# Minibinder changes against glucosamine 6-phosphate N-acetyltransferase

The target is glucosamine 6-phosphate N-acetyltransferase from Symbiodinium.

Target sequence: MAAATTAEYTVRLASTAEEVAHCQSLRREVFVQEQKIPAEVEDDGQDPDALHIMYTEDSQLIATGRVLITRHESQSAARAVFSRVAVKADYRGKGLGSRIVQELETLAGSKGANHASLTPHHYLERFYSRMGYQRPSDDAIIHLTDECQLITMEKSLDVA

Starting binder sequence: QAAGASLEERLERARARARHLIRVLMRALEPDDESAEGRQERLRYNIDVDFFYYIEYLQEQFNVSDPEDRELFLLAAREFNQELEAARKEAQ

Here is the predicted structure of the unmutated complex.
């Protein structure tokens, strides 16, 4: 039996305020309502300056991710920071999280970013290493406690 | 984002964000009709959340591949860790 190819996911950039609001609504569903993250913590005021990717199935938003592209000082190349990857509960376990990161990389590169970064928990280091991320230095681990350690990881992007 | 934001301006933005996060944390913990164990678990969870979201915010303000930026990133992270530990102690 051929593998089922039933679900057709469409990925694209949110291009209207209404589409950004849909991305924000999915984030509220996942982070605020489900994970109990305070809304004032989840909303860091940077959504208007960010780009938002939409994953849809039959026009229903099922996953989203955010990238902030910045240039510090006029001489620096653009850099991308990925965050706010949210997947609707019914669509988890299907690899959409990593696919969203890959789409954010493609988007960032198309916008002139030659560098991407993110800050996972240390236990995800191997996962992101397989995607090509590395620690910028041996002291890239930021500790809160022995049990809560975050690590900054970075990747060079092809600008093509 | 405005080109030319100085290191001092970016550090002050980071510190303002930290103060905001701590205020939200302390407000969220004021109601205490739950068990002491439930309150401690909620506190622990919200401290972890604050830590994650603040470190993520710092990556947006500082390029950790640049030595001067990295020094300020780590300074802000250490300051925030101290504030989170103070909040944990106060809630006990």
């Amino acid at each position: 039996m051929a593998a089922a190819t039933t679900a057709e996911y469409t990925v694209r950039l949110a291009s209207t305020a209404e589409e950004v609001a849909h991305c924000q609504s999915l984030r509220r569903e996942v982070f605020v309502q489900e994970q109990k993250i305070p809304a004032e913590v989840e909303d860091d005021g940077q959504d208007p300056d960010a780009l938002h990717i939409m994953y849809t199935e039959d026009s229903q938003l099922i996953a989203t991710g955010r990238v902030l592209i910045t240039r510090h000082e006029s001489q620096s190349a653009a850099r991308a920071v990925f965050s706010r990857v949210a997947v609707k509960a019914d669509y988890r376990g299907k690899g959409l999280g990593s696919r969203i990161v890959q789409e954010l990389e493609t988007l960032a590169g198309s916008k002139g970013a030659n560098h991407a970064s993110l800050t996972p928990h240390h236990y995800l280091e191997r996962f992101y290493s397989r995607m090509g991320y590395q620690r910028p230095s041996d002291d890239a681990i930021i500790h809160l406690t022995d049990e809560c350690q975050l690590i900054t990881m970075e990747k060079s992007l092809d600008v093509a | 984002q405005a080109a030319g934001a100085s290191l001092e301006e970016r550090l002050e933005r980071a510190r303002a964000r930290a103060r905001h996060l701590i205020r939200v944390l302390m407000r969220a913990l004021e109601p205490d009709d739950e068990s002491a164990e439930g309150r401690q678990e909620r506190l622990r969870y919200n401290i972890d959340v604050d830590f994650f979201y603040y470190i993520e915010y710092l990556q947006e303000q500082f390029n950790v591949s640049d030595p001067e930026d990295r020094e300020l990133f780590l300074l802000a992270a250490r300051e925030f860790n101290q504030e989170l530990e103070a909040a944990r102690k106060e809630a006990q």

Every structure and outcome here is a computed prediction, and none rests on a binding measurement.

## V24K/I47Y/Q59I/A77Y

How does the starting binder, the first parent, respond to V24K/I47Y/Q59I/A77Y?

Result: The candidate is predicted to bind far more weakly, and the model cannot place it reliably. In the parent, Q59 hydrogen-bonds to the target's T119 and L118 backbone, which an isoleucine side chain cannot do. Bulky tyrosines may also crowd the target's L144 and I142, but no change is tested alone.

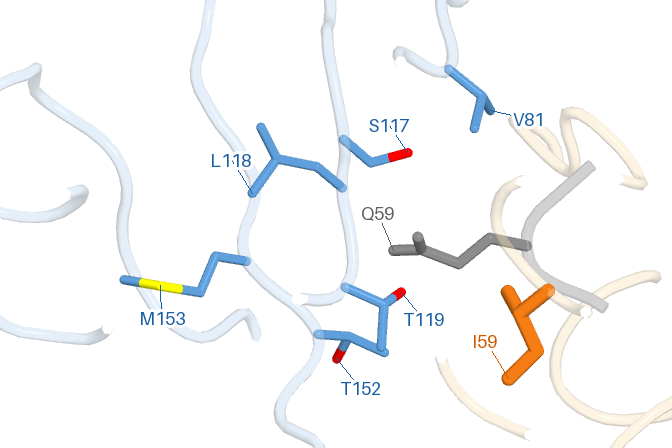
Q59I near target S117, L118, T119 and T152, with the old side chain gray, the new one orange and target residues blue. Throughout, dashed lines are the polar contacts of just the one model drawn; the text follows the consensus of the predictions, so the two can differ.

## V24F/R44G/N63S

What follows from V24F/R44G/N63S?

Result: These changes are predicted to be very harmful, leaving no dependable pose. The parent's V24 rests against target P38 and E40, where a ring may not fit. Glycine gives up R44's salt bridge to target E147 and tends to weaken helices, while serine may fall short of target R79, the partner of N63.

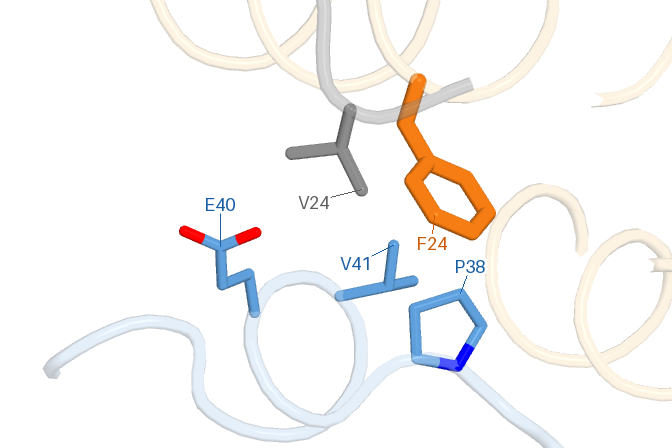
V24F beside target P38, E40 and V41.

## R10Y/Y57N

Does R10Y/Y57N alter the prospects of binding?

Result: By the model, this candidate is much less likely to bind, and its placement is uncertain. The parent's R10 only grazes target H72, and its Y57 is similarly marginal at target D44 and Q46. Such light contacts do not explain the loss.

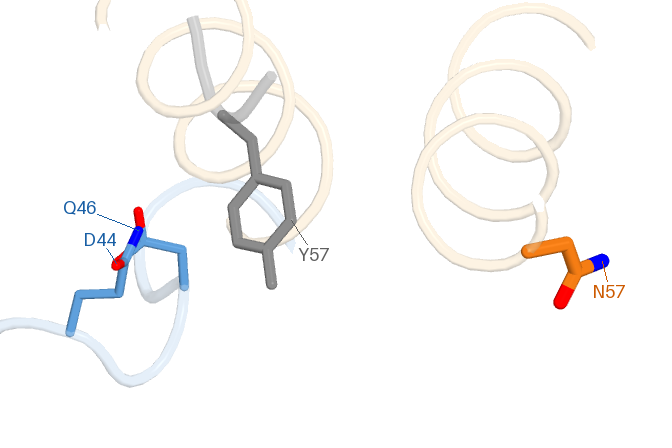
Y57N near target D44 and Q46.

## A2I/D48E

What is the effect of A2I/D48E?

Result: The pair is predicted to improve binding, and the candidate becomes the parent. In the binder's N-terminal loop, A2 has no stable partner, whereas I2 lies against target T70 and forms a backbone hydrogen bond with target I69. In helix 2, the longer E48 settles against target C148, which D48 only brushes. Either gain could be responsible.

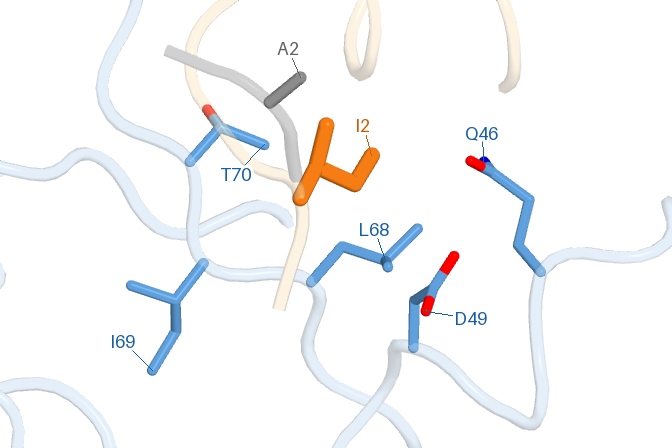
A2I near target L68, I69 and T70.

## D50W/F51K

How does the binder fare with D50W/F51K?

Result: It underperforms badly in silico. The parent's F51, in helix 2, fills a largely nonpolar patch of target I142, H143, L144, C148 and L150, of which K51 keeps only L150. A charged, flexible side chain probably suits this patch poorly, and W50's new packing on target P38 and V41 does not rescue the candidate.

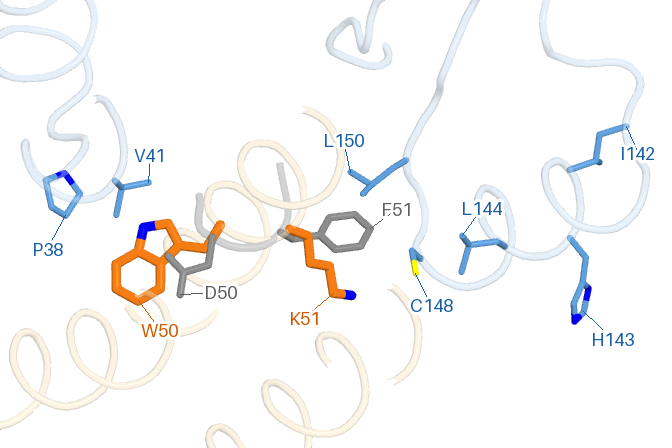
F51K and D50W with target P38, V41, I142, L144, C148 and L150.

## N46Q/F51L

What happens with N46Q/F51L?

Result: The pair is predicted to be harmless but no help, so the parent stays. L51 retains only C148 from the target patch that F51 covers. Q46, longer than asparagine, hydrogen-bonds to the target's K36 backbone and meets its P38. These gains may offset the lost packing, or leucine may simply be nonpolar enough.

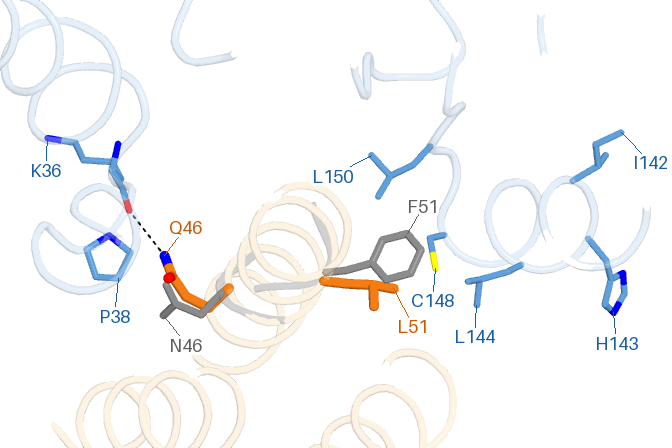
F51L and N46Q with target K36, P38, I142, C148 and L150.

## E48F/E56I/R70E

Where does E48F/E56I/R70E leave the design?

Result: The changes are predicted to impair binding severely, and no reliable complex emerges. Isoleucine cannot replace E56's salt bridge to target R84, and R70E swaps attraction to target D139 for likely repulsion. F48 also brings a ring to where E48 meets target C148. The separate effects are unknown.

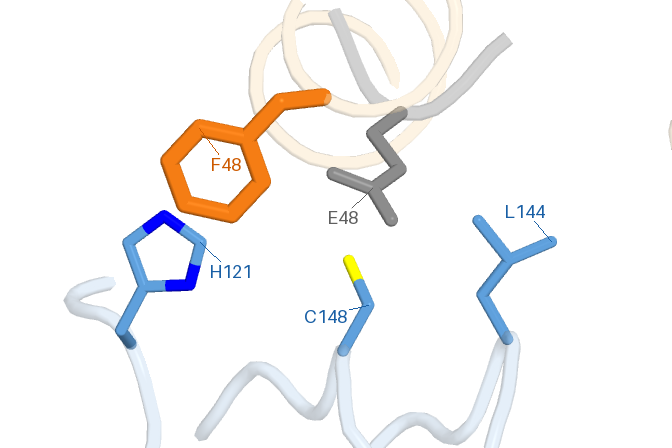
E48F near target H121, L144 and C148.

## F51H/Y57L

Is F51H/Y57L a gain, a loss or neither?

Result: A large loss is predicted, with no trustworthy pose. Histidine keeps a ring at binder position 51 but is more polar, probably a poor match for target I142, L144 and L150. The change also replaces Y57, which in this parent lies against target Q46, so histidine may not be the only cause.

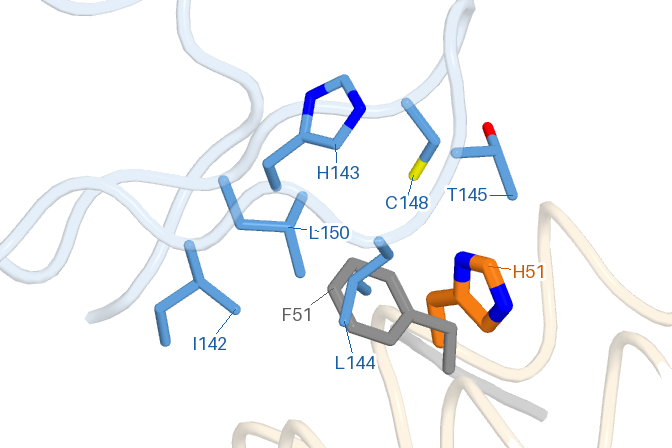
F51H among target I142, H143, L144, C148 and L150.

## R10Q/Y57P/E60L/L74Y

What does the model make of R10Q/Y57P/E60L/L74Y?

Result: It finds the candidate far less likely to bind and cannot settle its position. The parent's E60 forms a salt bridge with target R66 and a hydrogen bond with target Q46, both impossible for leucine. Proline at 57 probably distorts helix 2 as well, obscuring any effects at binder positions 10 and 74.

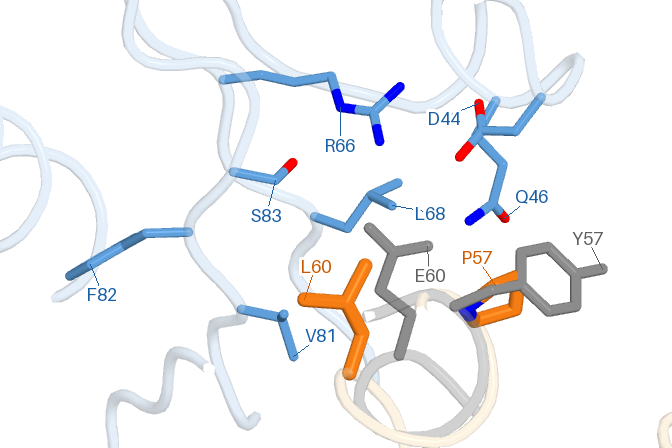
E60L and Y57P near target D44, Q46, R66, L68 and V81.

## Q1N/E48D/E56K/S65R

How does Q1N/E48D/E56K/S65R compare with the parent?

Result: Much weaker binding is predicted. K56 hydrogen-bonds to the target's T119 backbone but loses E56's salt bridge to target R84, a plausible main cost. D48 lets go of target C148, and N1 loses a backbone bond to target D49. R65 turns serine's hydrogen bond with target E154 into a salt bridge, without saving the candidate.

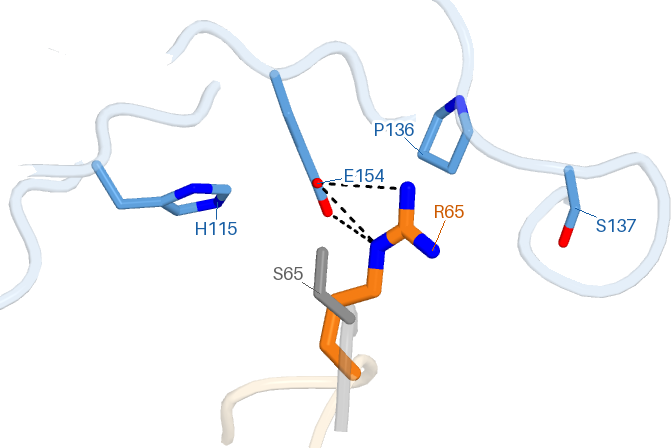
S65R near target H115, P136, S137 and E154.

## L21F/N63T

What difference does L21F/N63T make?

Result: The candidate performs about like the parent in silico and is not carried forward. F21 leans on target V41 as leucine does, and T63 preserves asparagine's hydrogen bond to target R79. Each new residue appears to do its predecessor's job.

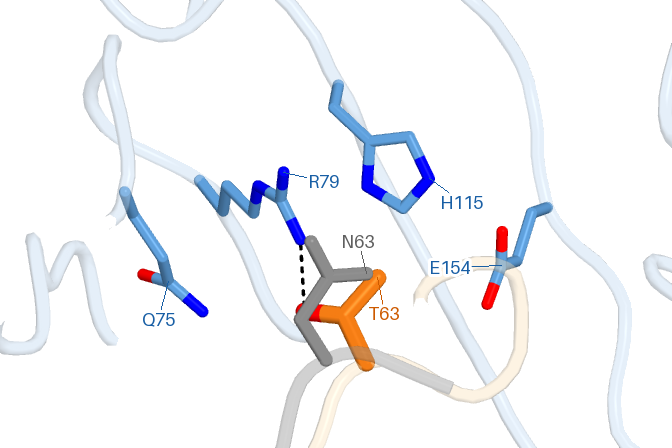
N63T near target Q75, R79, H115 and E154.

## R10K/F51P

What comes of R10K/F51P?

Result: This pair is predicted to impair binding greatly, and the pose is unresolved. Proline removes F51's ring from the target patch around L144 and L150 and probably kinks helix 2. That seems the likelier cause, though the milder change at R10, which touches target H72, is not tested separately.

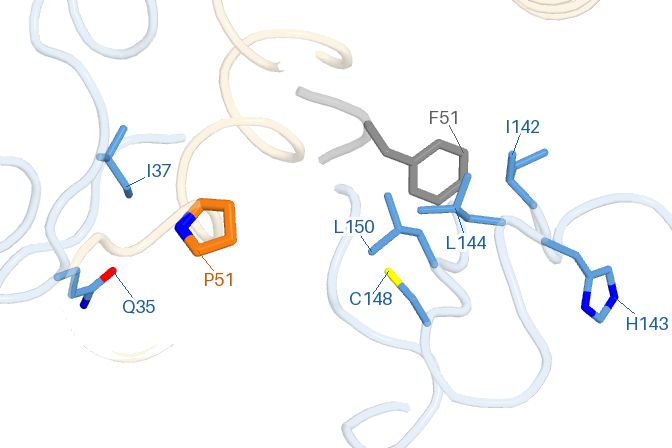
F51P near target I142, H143, L144, C148 and L150.

## N63D/V64E/S65R

How does N63D/V64E/S65R play out in the loop after helix 2?

Result: The candidate is predicted to bind more tightly and takes over as parent. N63's hydrogen bond to target R79 becomes a salt bridge with D63. E64, replacing a valine with little contact, also pairs with R79 and hydrogen-bonds to target H115 and S117, though it sits near the like-charged target E154.

R65 leaves serine's partner E154 for the target's Q75, A77, N114 and H115. Since S65R also appears in a much poorer candidate, its value may depend on the acids beside it.

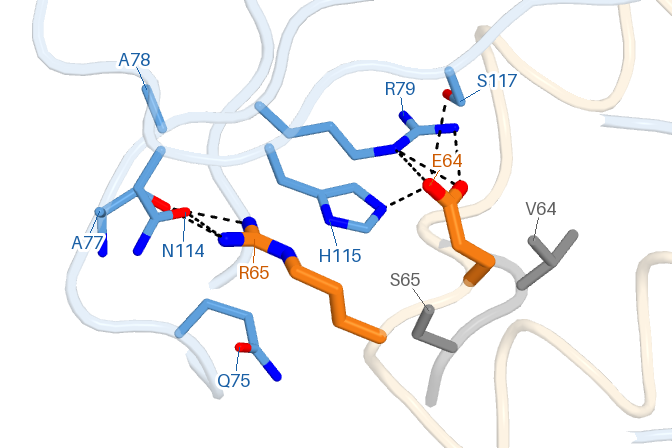
S65R and V64E with target Q75, A77, R79, N114, H115 and S117.

## A3N/A28V/Q59H/N81R

What does A3N/A28V/Q59H/N81R do to this parent?

Result: The set is predicted to be helpful, and the candidate is the new parent. Where A3 simply touches target R71, N3 hydrogen-bonds to the backbone of target I69 and R71. V28 reaches target P38, which alanine does not. H59 trades glutamine's hydrogen bonds at target L118 and T119 for one to S117, and lies against all of these and V81. R81 keeps asparagine's bond to the target's H143 backbone and adds packing on L144. The credit cannot be divided.

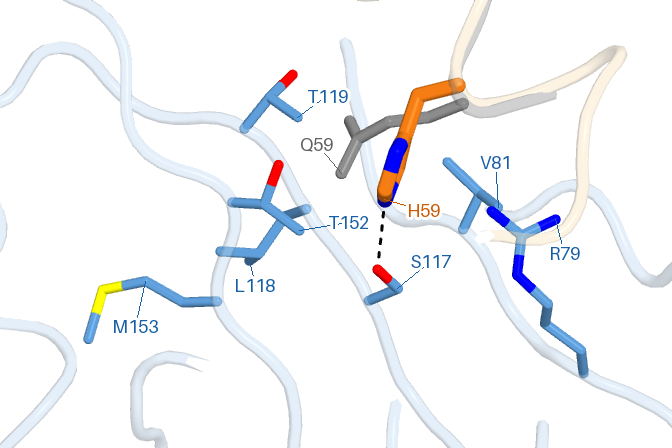
Q59H among target R79, V81, S117, L118 and T119.

## D50E/Y53N/F73M/R81Y

How do the predictions respond to D50E/Y53N/F73M/R81Y?

Result: The candidate underperforms by a wide margin in silico and has no credible pose. The parent's Y53 spans target I37, V41, E42 and R84, a surface asparagine is probably too small to cover. The other changes may also disturb F73's contact with target I142 and R81's with target H143 and L144.

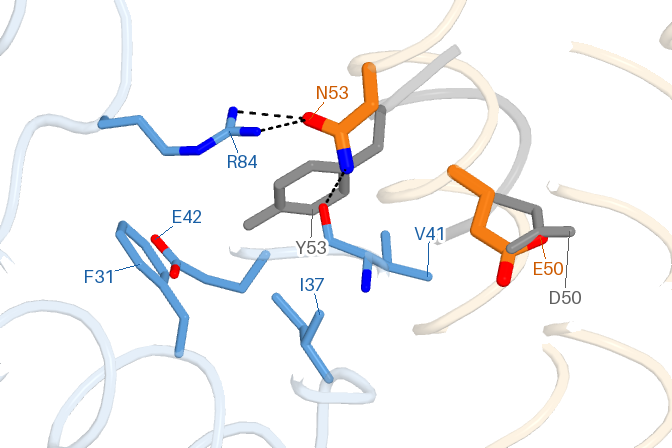
Y53N and D50E near target F31, I37, V41, E42 and R84.

## Q1F/R27W/R70K

What is the outcome of Q1F/R27W/R70K?

Result: Binding is predicted to be far weaker, with no reliable placement. Tryptophan cannot form R27's salt bridge to target E40. Lysine keeps the charge at 70 but may not reproduce arginine's hold on both the side chain and backbone of target D139. F1 could also unsettle Q1's contacts with target E73.

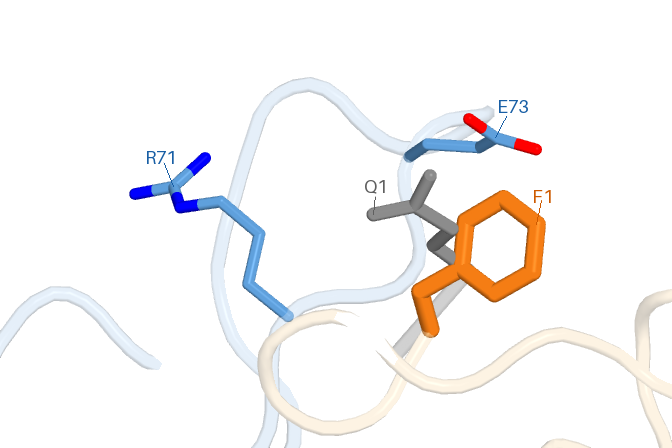
Q1F near target R71 and E73.

## What the predictions favor for this target

The best design carries A2I/A3N/A28V/D48E/Q59H/N63D/V64E/S65R/N81R. It has a confidently modelled interface and far outperforms the starting binder in silico.

Final binder sequence: QINGASLEERLERARARARHLIRVLMRVLEPDDESAEGRQERLRYNIEVDFFYYIEYLHEQFDERDPEDRELFLLAAREFRQELEAARKEAQ

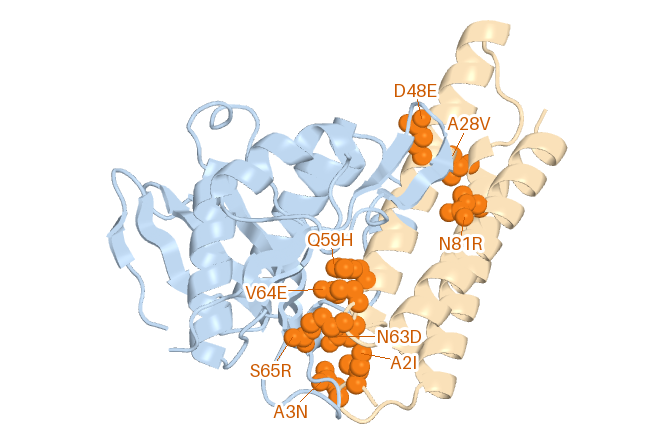
The whole final complex, with the target pale blue, the binder pale orange and side chains that differ from the start as orange spheres.

Because the changes come in groups, each positional preference is an inference. Binder helix 2 carries the core of the interface. The predictions favor a nonpolar side chain at 51 against the target patch around L150, with phenylalanine covering more than leucine, and a large ring at 53 over target I37 and V41. They favor acids at 56 and 60, facing target R84 and R66, and a polar hydrogen-bonding residue at 59, near target S117 and T119.

Around this core, they favor acids at binder positions 63 and 64 for target R79, alongside R65, and arginines at 27 and 70 for target E40 and D139. Added reach also accompanies the predicted gains: I2 and N3 along target residues 69 to 72, V28 at target P38, E48 at target C148 and R81 at target L144.

The predictions argue against polar or charged residues at binder position 51, proline within helix 2, and removing or reversing the charges at 27, 56, 60 and 70. Every candidate that replaces R10, V24 or Y57 also fares much worse, so these are best kept, although their individual importance is unproven.